# Shaping a nanobody against Rheinheimera glutathione peroxidase

The target is glutathione peroxidase from Rheinheimera, or possibly one domain of it: MNDTVKNDTARPELPDRLSVNPRSKHYVAAIFEHDIGIKLNGKERFDVEEYCISEGWVKVAAAKALDRRGQPLLMTLKGTVEAFYR

The starting binder is a nanobody (VHH): QVQLQESGGGLVQAGGSLRLSCVASGRDASIYYLVWFRQAPGKERKFVAAIGRMVIHYAESVKGRFTISRDNAKNTVHLQMNSLKPEDTAVYYCHSSDVLLDEEYWGKGTQVTVSS

A model of the two together, with the target as the first chain:
Amino acid sequence: MNDTVKNDTARPELPDRLSVNPRSKHYVAAIFEHDIGIKLNGKERFDVEEYCISEGWVKVAAAKALDRRGQPLLMTLKGTVEAFYR
Amino acid sequence: QVQLQESGGGLVQAGGSLRLSCVASGRDASIYYLVWFRQAPGKERKFVAAIGRMVIHYAESVKGRFTISRDNAKNTVHLQMNSLKPEDTAVYYCHSSDVLLDEEYWGKGTQVTVSS
């Protein structure tokens, strides 16, 4: 057996809550080295900025709603959340 | 509101390449995610590829041949299509939406024709 698979098997367990924002305490850089998918109520979404499985929500960016600093406002959508590696 | 415009389609021989672009414009328009669909005559629209800030995903039929990418500075998403096959012939649409406004945005489409 070769020791060459270290990088191929080192996928962190997907957390209960994950954010794309590097300033968030829910940001986990190692996860974004892999392809993940997010479903809300059984339907895959591609606009998720943050999710929480136990609380049952995703946050998505509103295209035309910005805060005072020009950053997107996030909308919370409730439902059954699944996160997975592809 | 948000306007999407595709470009880069055309006629190409099998094995060739095309690069599609989708530009978002309008007051305060931003691309946080975008989905490419394609539609052959008489068929339903089919998913091709998606890019968001958390996810990138490809339809199985295009994996390894197509690459989606985003240029935030130009508010543009690209679809690089390599090793094109006749079955890739379709009108290609870009799509996004705004959950707050409950609106969907579609481009007018760009024709891709792959001859044998």

Residues are numbered sequentially along each chain, not by an antibody scheme. All structures and binding effects described here are computed, and none has been measured.

The site includes a hydrophobic patch formed by target L18, V20, F32, I36, I38, V48 and Y51, where M54 of the binder's CDR2 loop sits. Its neighbor R53 forms a salt bridge with target E49, while binder Y33, F47, A50, V55 and H57 surround target F46. CDR1 and CDR3 meet the target stretch from A61 to K64. Each mutant is made from and compared with the reference, the best design so far, which is initially the starting nanobody.

1. What do D28G, R53K and L100V do together? They are predicted to be harmless but bring no gain, so the reference stays. In CDR2, K53 keeps arginine's contact with target V20 and its salt bridge to E49, suggesting that either positive side chain can serve. In CDR3, V100 touches target A62 and M75 as leucine does, and CDR1 position 28 only grazes the target before and after.

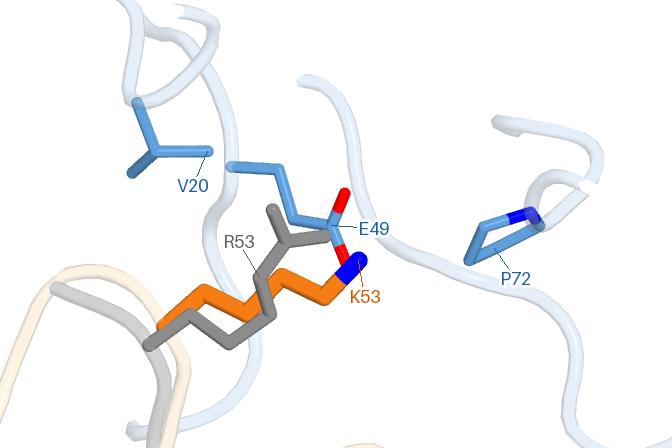
R53K beside target V20, E49 and P72, with the old side chain in gray, the new one in orange and target residues in blue. The close-ups each come from a single predicted structure, whose polar contacts are dashed; some don't hold up in repeat predictions, and the text doesn't count them.

2. How does the binder fare with Y32W, A50L and D98Y? The predicted effect is negative. In CDR1, W32 trades target A63 for K64, A65 and L66, while L50 in CDR2 stays against target F46. In CDR3, Y98 rests on target K64 but lacks aspartate's hydrogen bond to its backbone. Binder V2, F47 and V99 also lose contacts, so the larger side chains may disturb the surrounding fit.

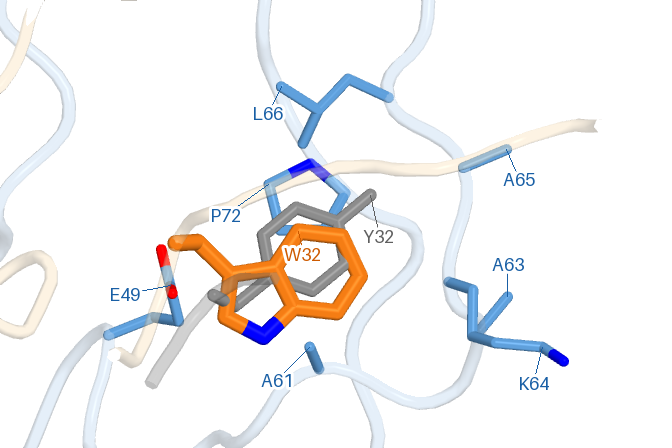
Y32W with target A61, A63, K64, A65, L66 and P72.

3. What follows from D28Y and Y32F, both in CDR1? The pair is predicted to be helpful and becomes part of the reference. Y28 lies against target K64, which aspartate scarcely reaches. F32 keeps target A61 and P72 and exchanges A63 for L66, nonpolar surroundings that plausibly suit a ring without a hydroxyl. Binder R53 gains a hydrogen bond to target Q71, while binder D98 loses its bond to target K64. Either mutation could account for the gain.

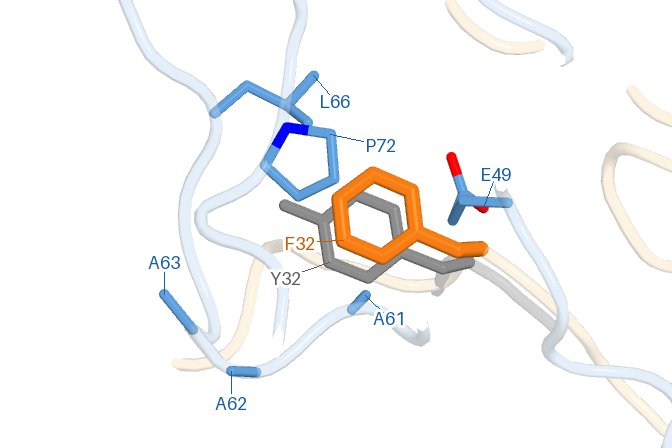
Y32F among target A61, A63, L66 and P72.

4. What happens with three tryptophans, A29W, V55W and D98W? This mutant is predicted to be very harmful, and it cannot be placed reliably on the target. In the reference, A29 and D98 only brush the surface, whereas V55 in CDR2 sits against target F46. Crowding there is one possible cause, though any of the bulky rings could be responsible.

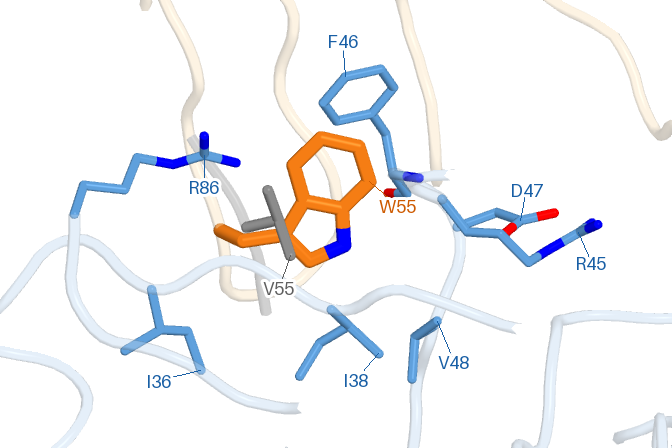
V55W overlaid on the reference pose, near target I36, I38, F46 and R86.

5. How do the adjacent CDR2 mutations R53Y and M54G turn out? Their predicted effect is strongly negative, with no dependable bound structure. Tyrosine lacks the charge that pairs R53 with target E49, and glycine has no side chain to fill methionine's place in the hydrophobic patch. The mutant probably gives up two anchors at once.

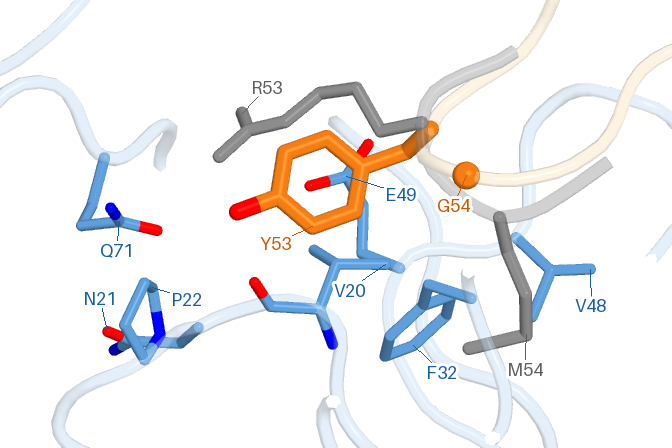
M54G and R53Y overlaid on the reference pose, with target V20, F32, V48, E49 and Q71.

6. What about Y28A in CDR1 with G52I in CDR2? The combination is predicted to be very harmful. A28 lets go of target K64, and I52 reaches target V20 where glycine only skims F46. The whole binder shifts, so that its Y33 and A50 leave target F46 and its V35 and F37 take over. A branched side chain may not fit at position 52 in the earlier arrangement.

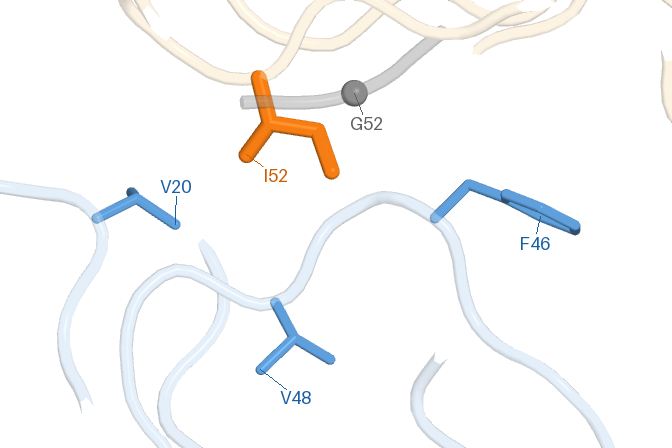
G52I with target V20, F46 and V48.

7. Do F32W and Y33Q in CDR1 make a difference? The predicted effect is neutral, and the reference stands. W32 covers the same target A61, L66 and P72 as phenylalanine, and Q33 keeps tyrosine's contacts with target F46 and D47. Position 33 appears not to need an aromatic ring.

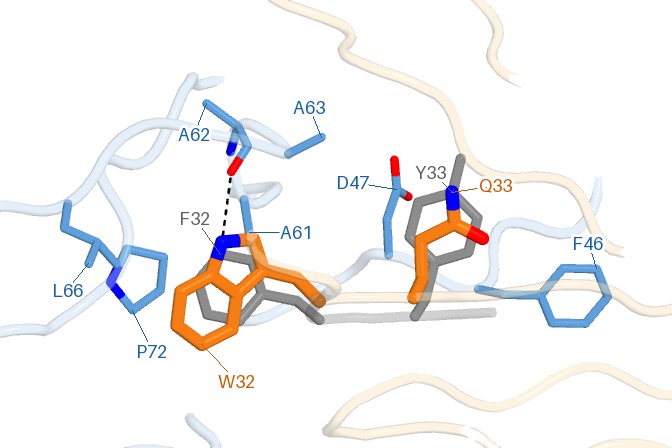
F32W and Y33Q with target F46, D47, A61, L66 and P72.

8. What comes of another CDR1 pair, R27I and Y33F? These mutations are predicted to be harmless, without an advantage that would carry them forward. Position 27 goes from faint contact with target K64 to no consistent contact. F33 still meets target F46 and D47, so the tyrosine hydroxyl seems dispensable.

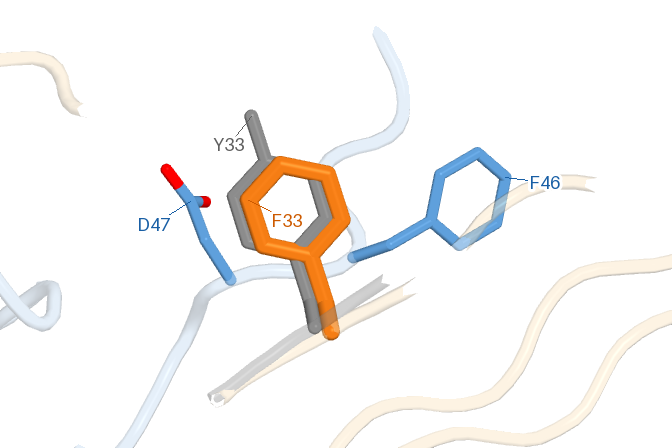
Y33F beside target F46 and D47.

9. Where do Y28A, R53K and D98S lead? The predicted effect is strongly negative, and no reliable complex emerges. Alanine removes the ring that lies on target K64, lysine may not reproduce arginine's bonds to both target E49 and Q71, and serine replaces an aspartate with little direct contact. Since R53K is tolerated in mutant 1, it is hard to blame alone, and the contacts do not settle the cause.

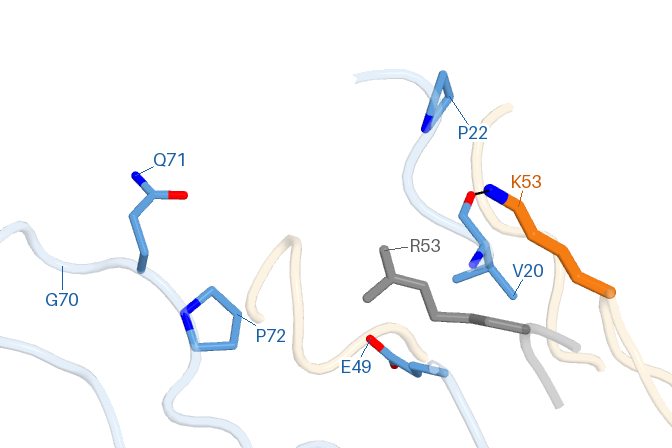
R53K with target V20, E49, Q71 and P72.

10. How does the design respond to F32Y, R53S and V55A? The set is predicted to be very harmful, leaving the binder's placement uncertain. F32Y merely restores the starting residue, and V55A trims a side chain next to target F46. R53S is the likeliest culprit, because a short, neutral serine cannot form the salt bridge to target E49.

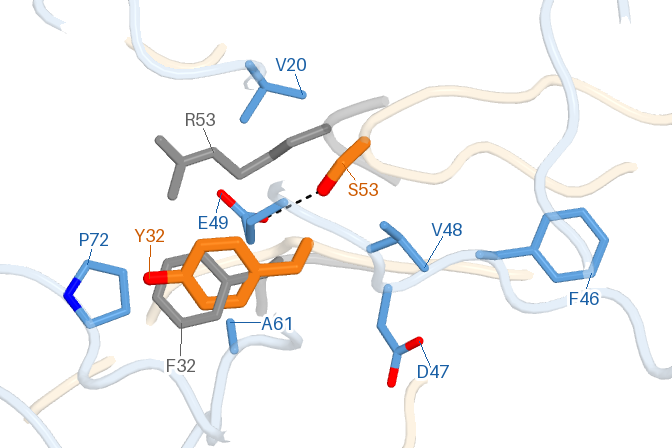
F32Y and R53S with target V20, E49, A61 and P72.

11. What is the effect of A29S in CDR1 with H57D in CDR2? It is predicted to be positive, making this mutant the reference. Position 29 remains at the fringe of target K64. At 57, histidine's hydrogen bond to target R86 becomes a salt bridge, although contact with target F46 goes and the new charge lies near target E44. Binder I56 gains a backbone-to-backbone hydrogen bond with target I36, and binder V55 reaches target I38. This closer fit of CDR2 plausibly outweighs both the repulsion and the loss of binder R53's bond to target Q71.

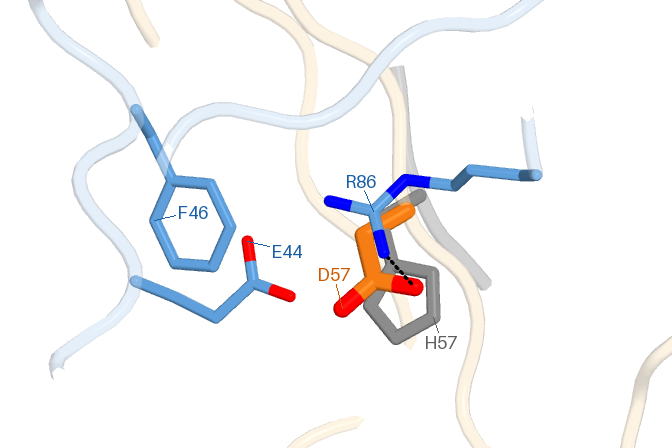
H57D with target E44, F46 and R86.

12. What changes with Y28D and S97N? Very little: the pair is predicted to be harmless, and the reference is retained. D28 keeps target A65 but loses tyrosine's contact with K64, so the ring seems inessential here. CDR3 position 97 bonds to target K64 through its own backbone, which asparagine offers just as serine does.

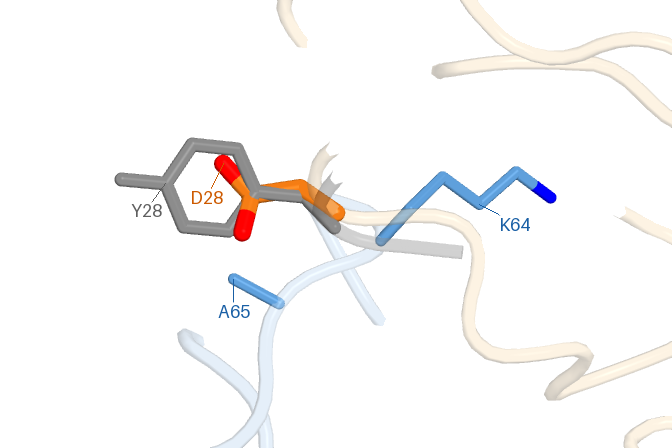
Y28D beside target K64 and A65.

13. How do the longer side chains of S30M and D57E perform? They are predicted to be harmful. In CDR1, M30 keeps the backbone pairing with target K64 but loses serine's additional hydrogen bond. E57 retains the salt bridge to target R86 while pressing against target F46 and the like-charged E44. The lost bond, the closer acid or both could explain the decline.

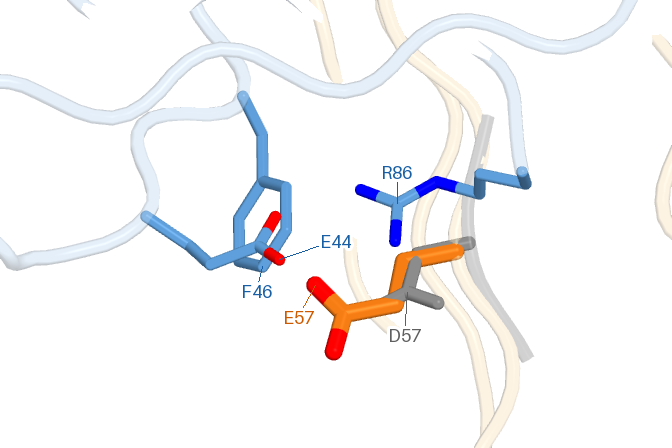
D57E with target E44, F46 and R86.

14. What results from M54L and S97E? The predicted effect is strongly negative. Leucine stays in the hydrophobic patch but loses target L18, S19 and Y51, suggesting that its branched shape cannot match methionine's flexible reach. E97 preserves the backbone bond to target K64, although its added charge may also matter.

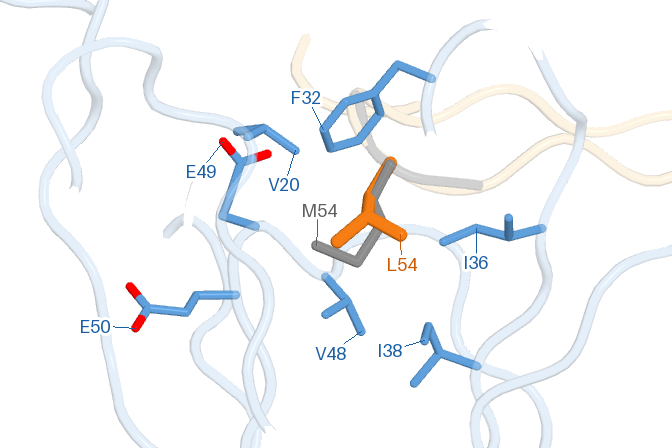
M54L among target V20, F32, I36, I38, V48 and E49.

15. What if D57M, S96D and D98E are combined? The mutant is predicted to be very harmful. M57 touches target E44 and F46 but forfeits the salt bridge to R86. In CDR3, D96 loses serine's hydrogen bond to target K64, and E98 remains peripheral. Binder V2 and S30 also lose interactions with that lysine, so adding an acid near a positive residue does not guarantee a pairing.

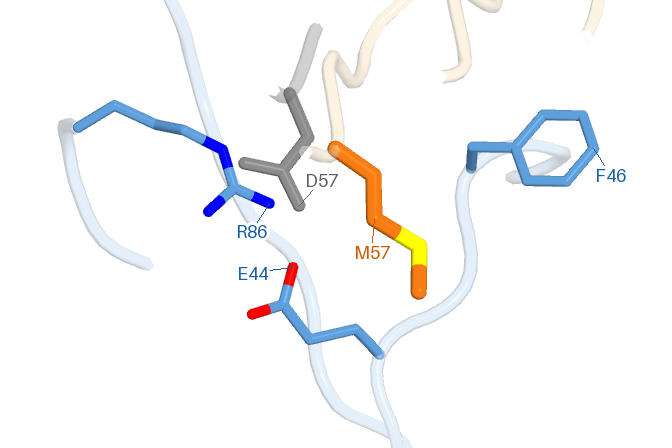
D57M with target E44, F46 and R86.

16. How does M54N fare alongside D57E? A large negative effect is predicted, with no trustworthy bound arrangement. Asparagine is shorter and more polar than methionine, a poor chemical match for the hydrophobic patch. D57E, facing target R86, also appears in the milder setback of mutant 13, which points to M54N as the probable main cause.

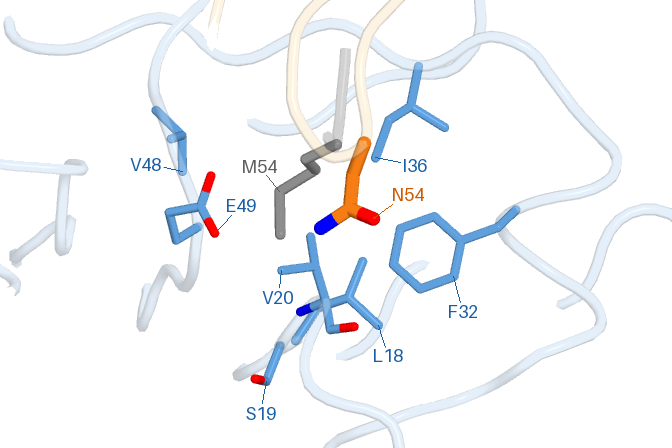
M54N overlaid on the reference pose, with target L18, V20, F32, I36 and V48.

17. What do F32L, V55A and S97N bring? They are predicted to be helpful, and this mutant becomes the reference. L32 keeps target P72 but gives up A61, K64 and L66. A55 keeps target F46 while leaving I36, G37 and I38, and N97 holds the backbone bond to target K64. Binder S30, F47 and R53 lose interactions too, so the contacts do not explain the improvement.

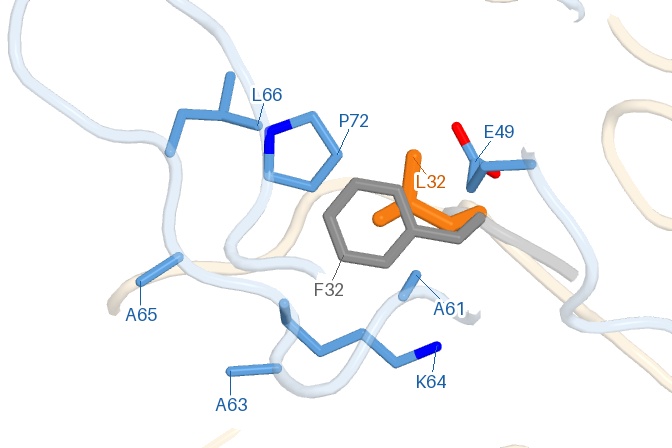
F32L with target A61, K64, L66 and P72.

Mutant 17 is the best design overall and is predicted to be far better than the start, with a confidently modelled interface. It carries D28Y, A29S, Y32L, V55A, H57D and S97N: QVQLQESGGGLVQAGGSLRLSCVASGRYSSILYLVWFRQAPGKERKFVAAIGRMAIDYAESVKGRFTISRDNAKNTVHLQMNSLKPEDTAVYYCHSNDVLLDEEYWGKGTQVTVSS

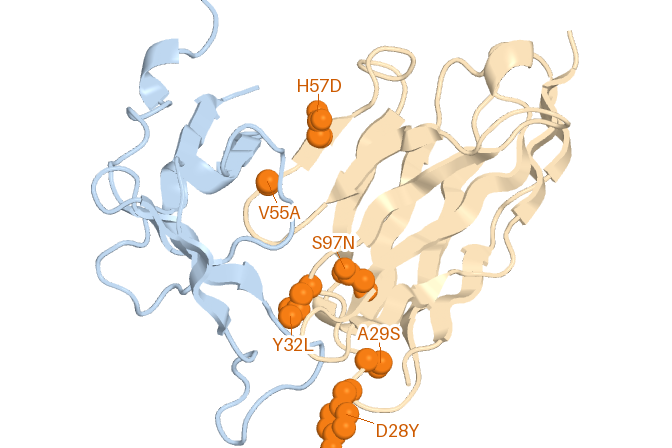
The whole final complex, with the target in pale blue, the binder in pale orange and side chains that differ from the start as orange spheres.

The predictions favor a binder anchored by CDR2, although each preference is inferred from mutations made in groups. They favor methionine at 54 to reach across the hydrophobic patch, a positive side chain at 53 for target E49, and a short acid at 57 for target R86. Compact residues suit the positions near target F46: alanine at 50, glycine at 52, and alanine or valine at 55. Hydrogen bonds complete the modelled interface, linking binder I56 to target I36, binder L100 to target A62, and binder S96 and N97 to target K64.

CDR1 appears more permissive, accepting leucine or an aromatic ring at 32 against target P72, and tyrosine, phenylalanine or glutamine at 33. The predictions argue against replacing M54, removing the charge at 53 or 57, and adding bulk at 50, 52 or 55. They also suggest caution with alanine at 28, new acids at 96 or 97, and replacements for D98, all of which occur only in mutants predicted to be harmful.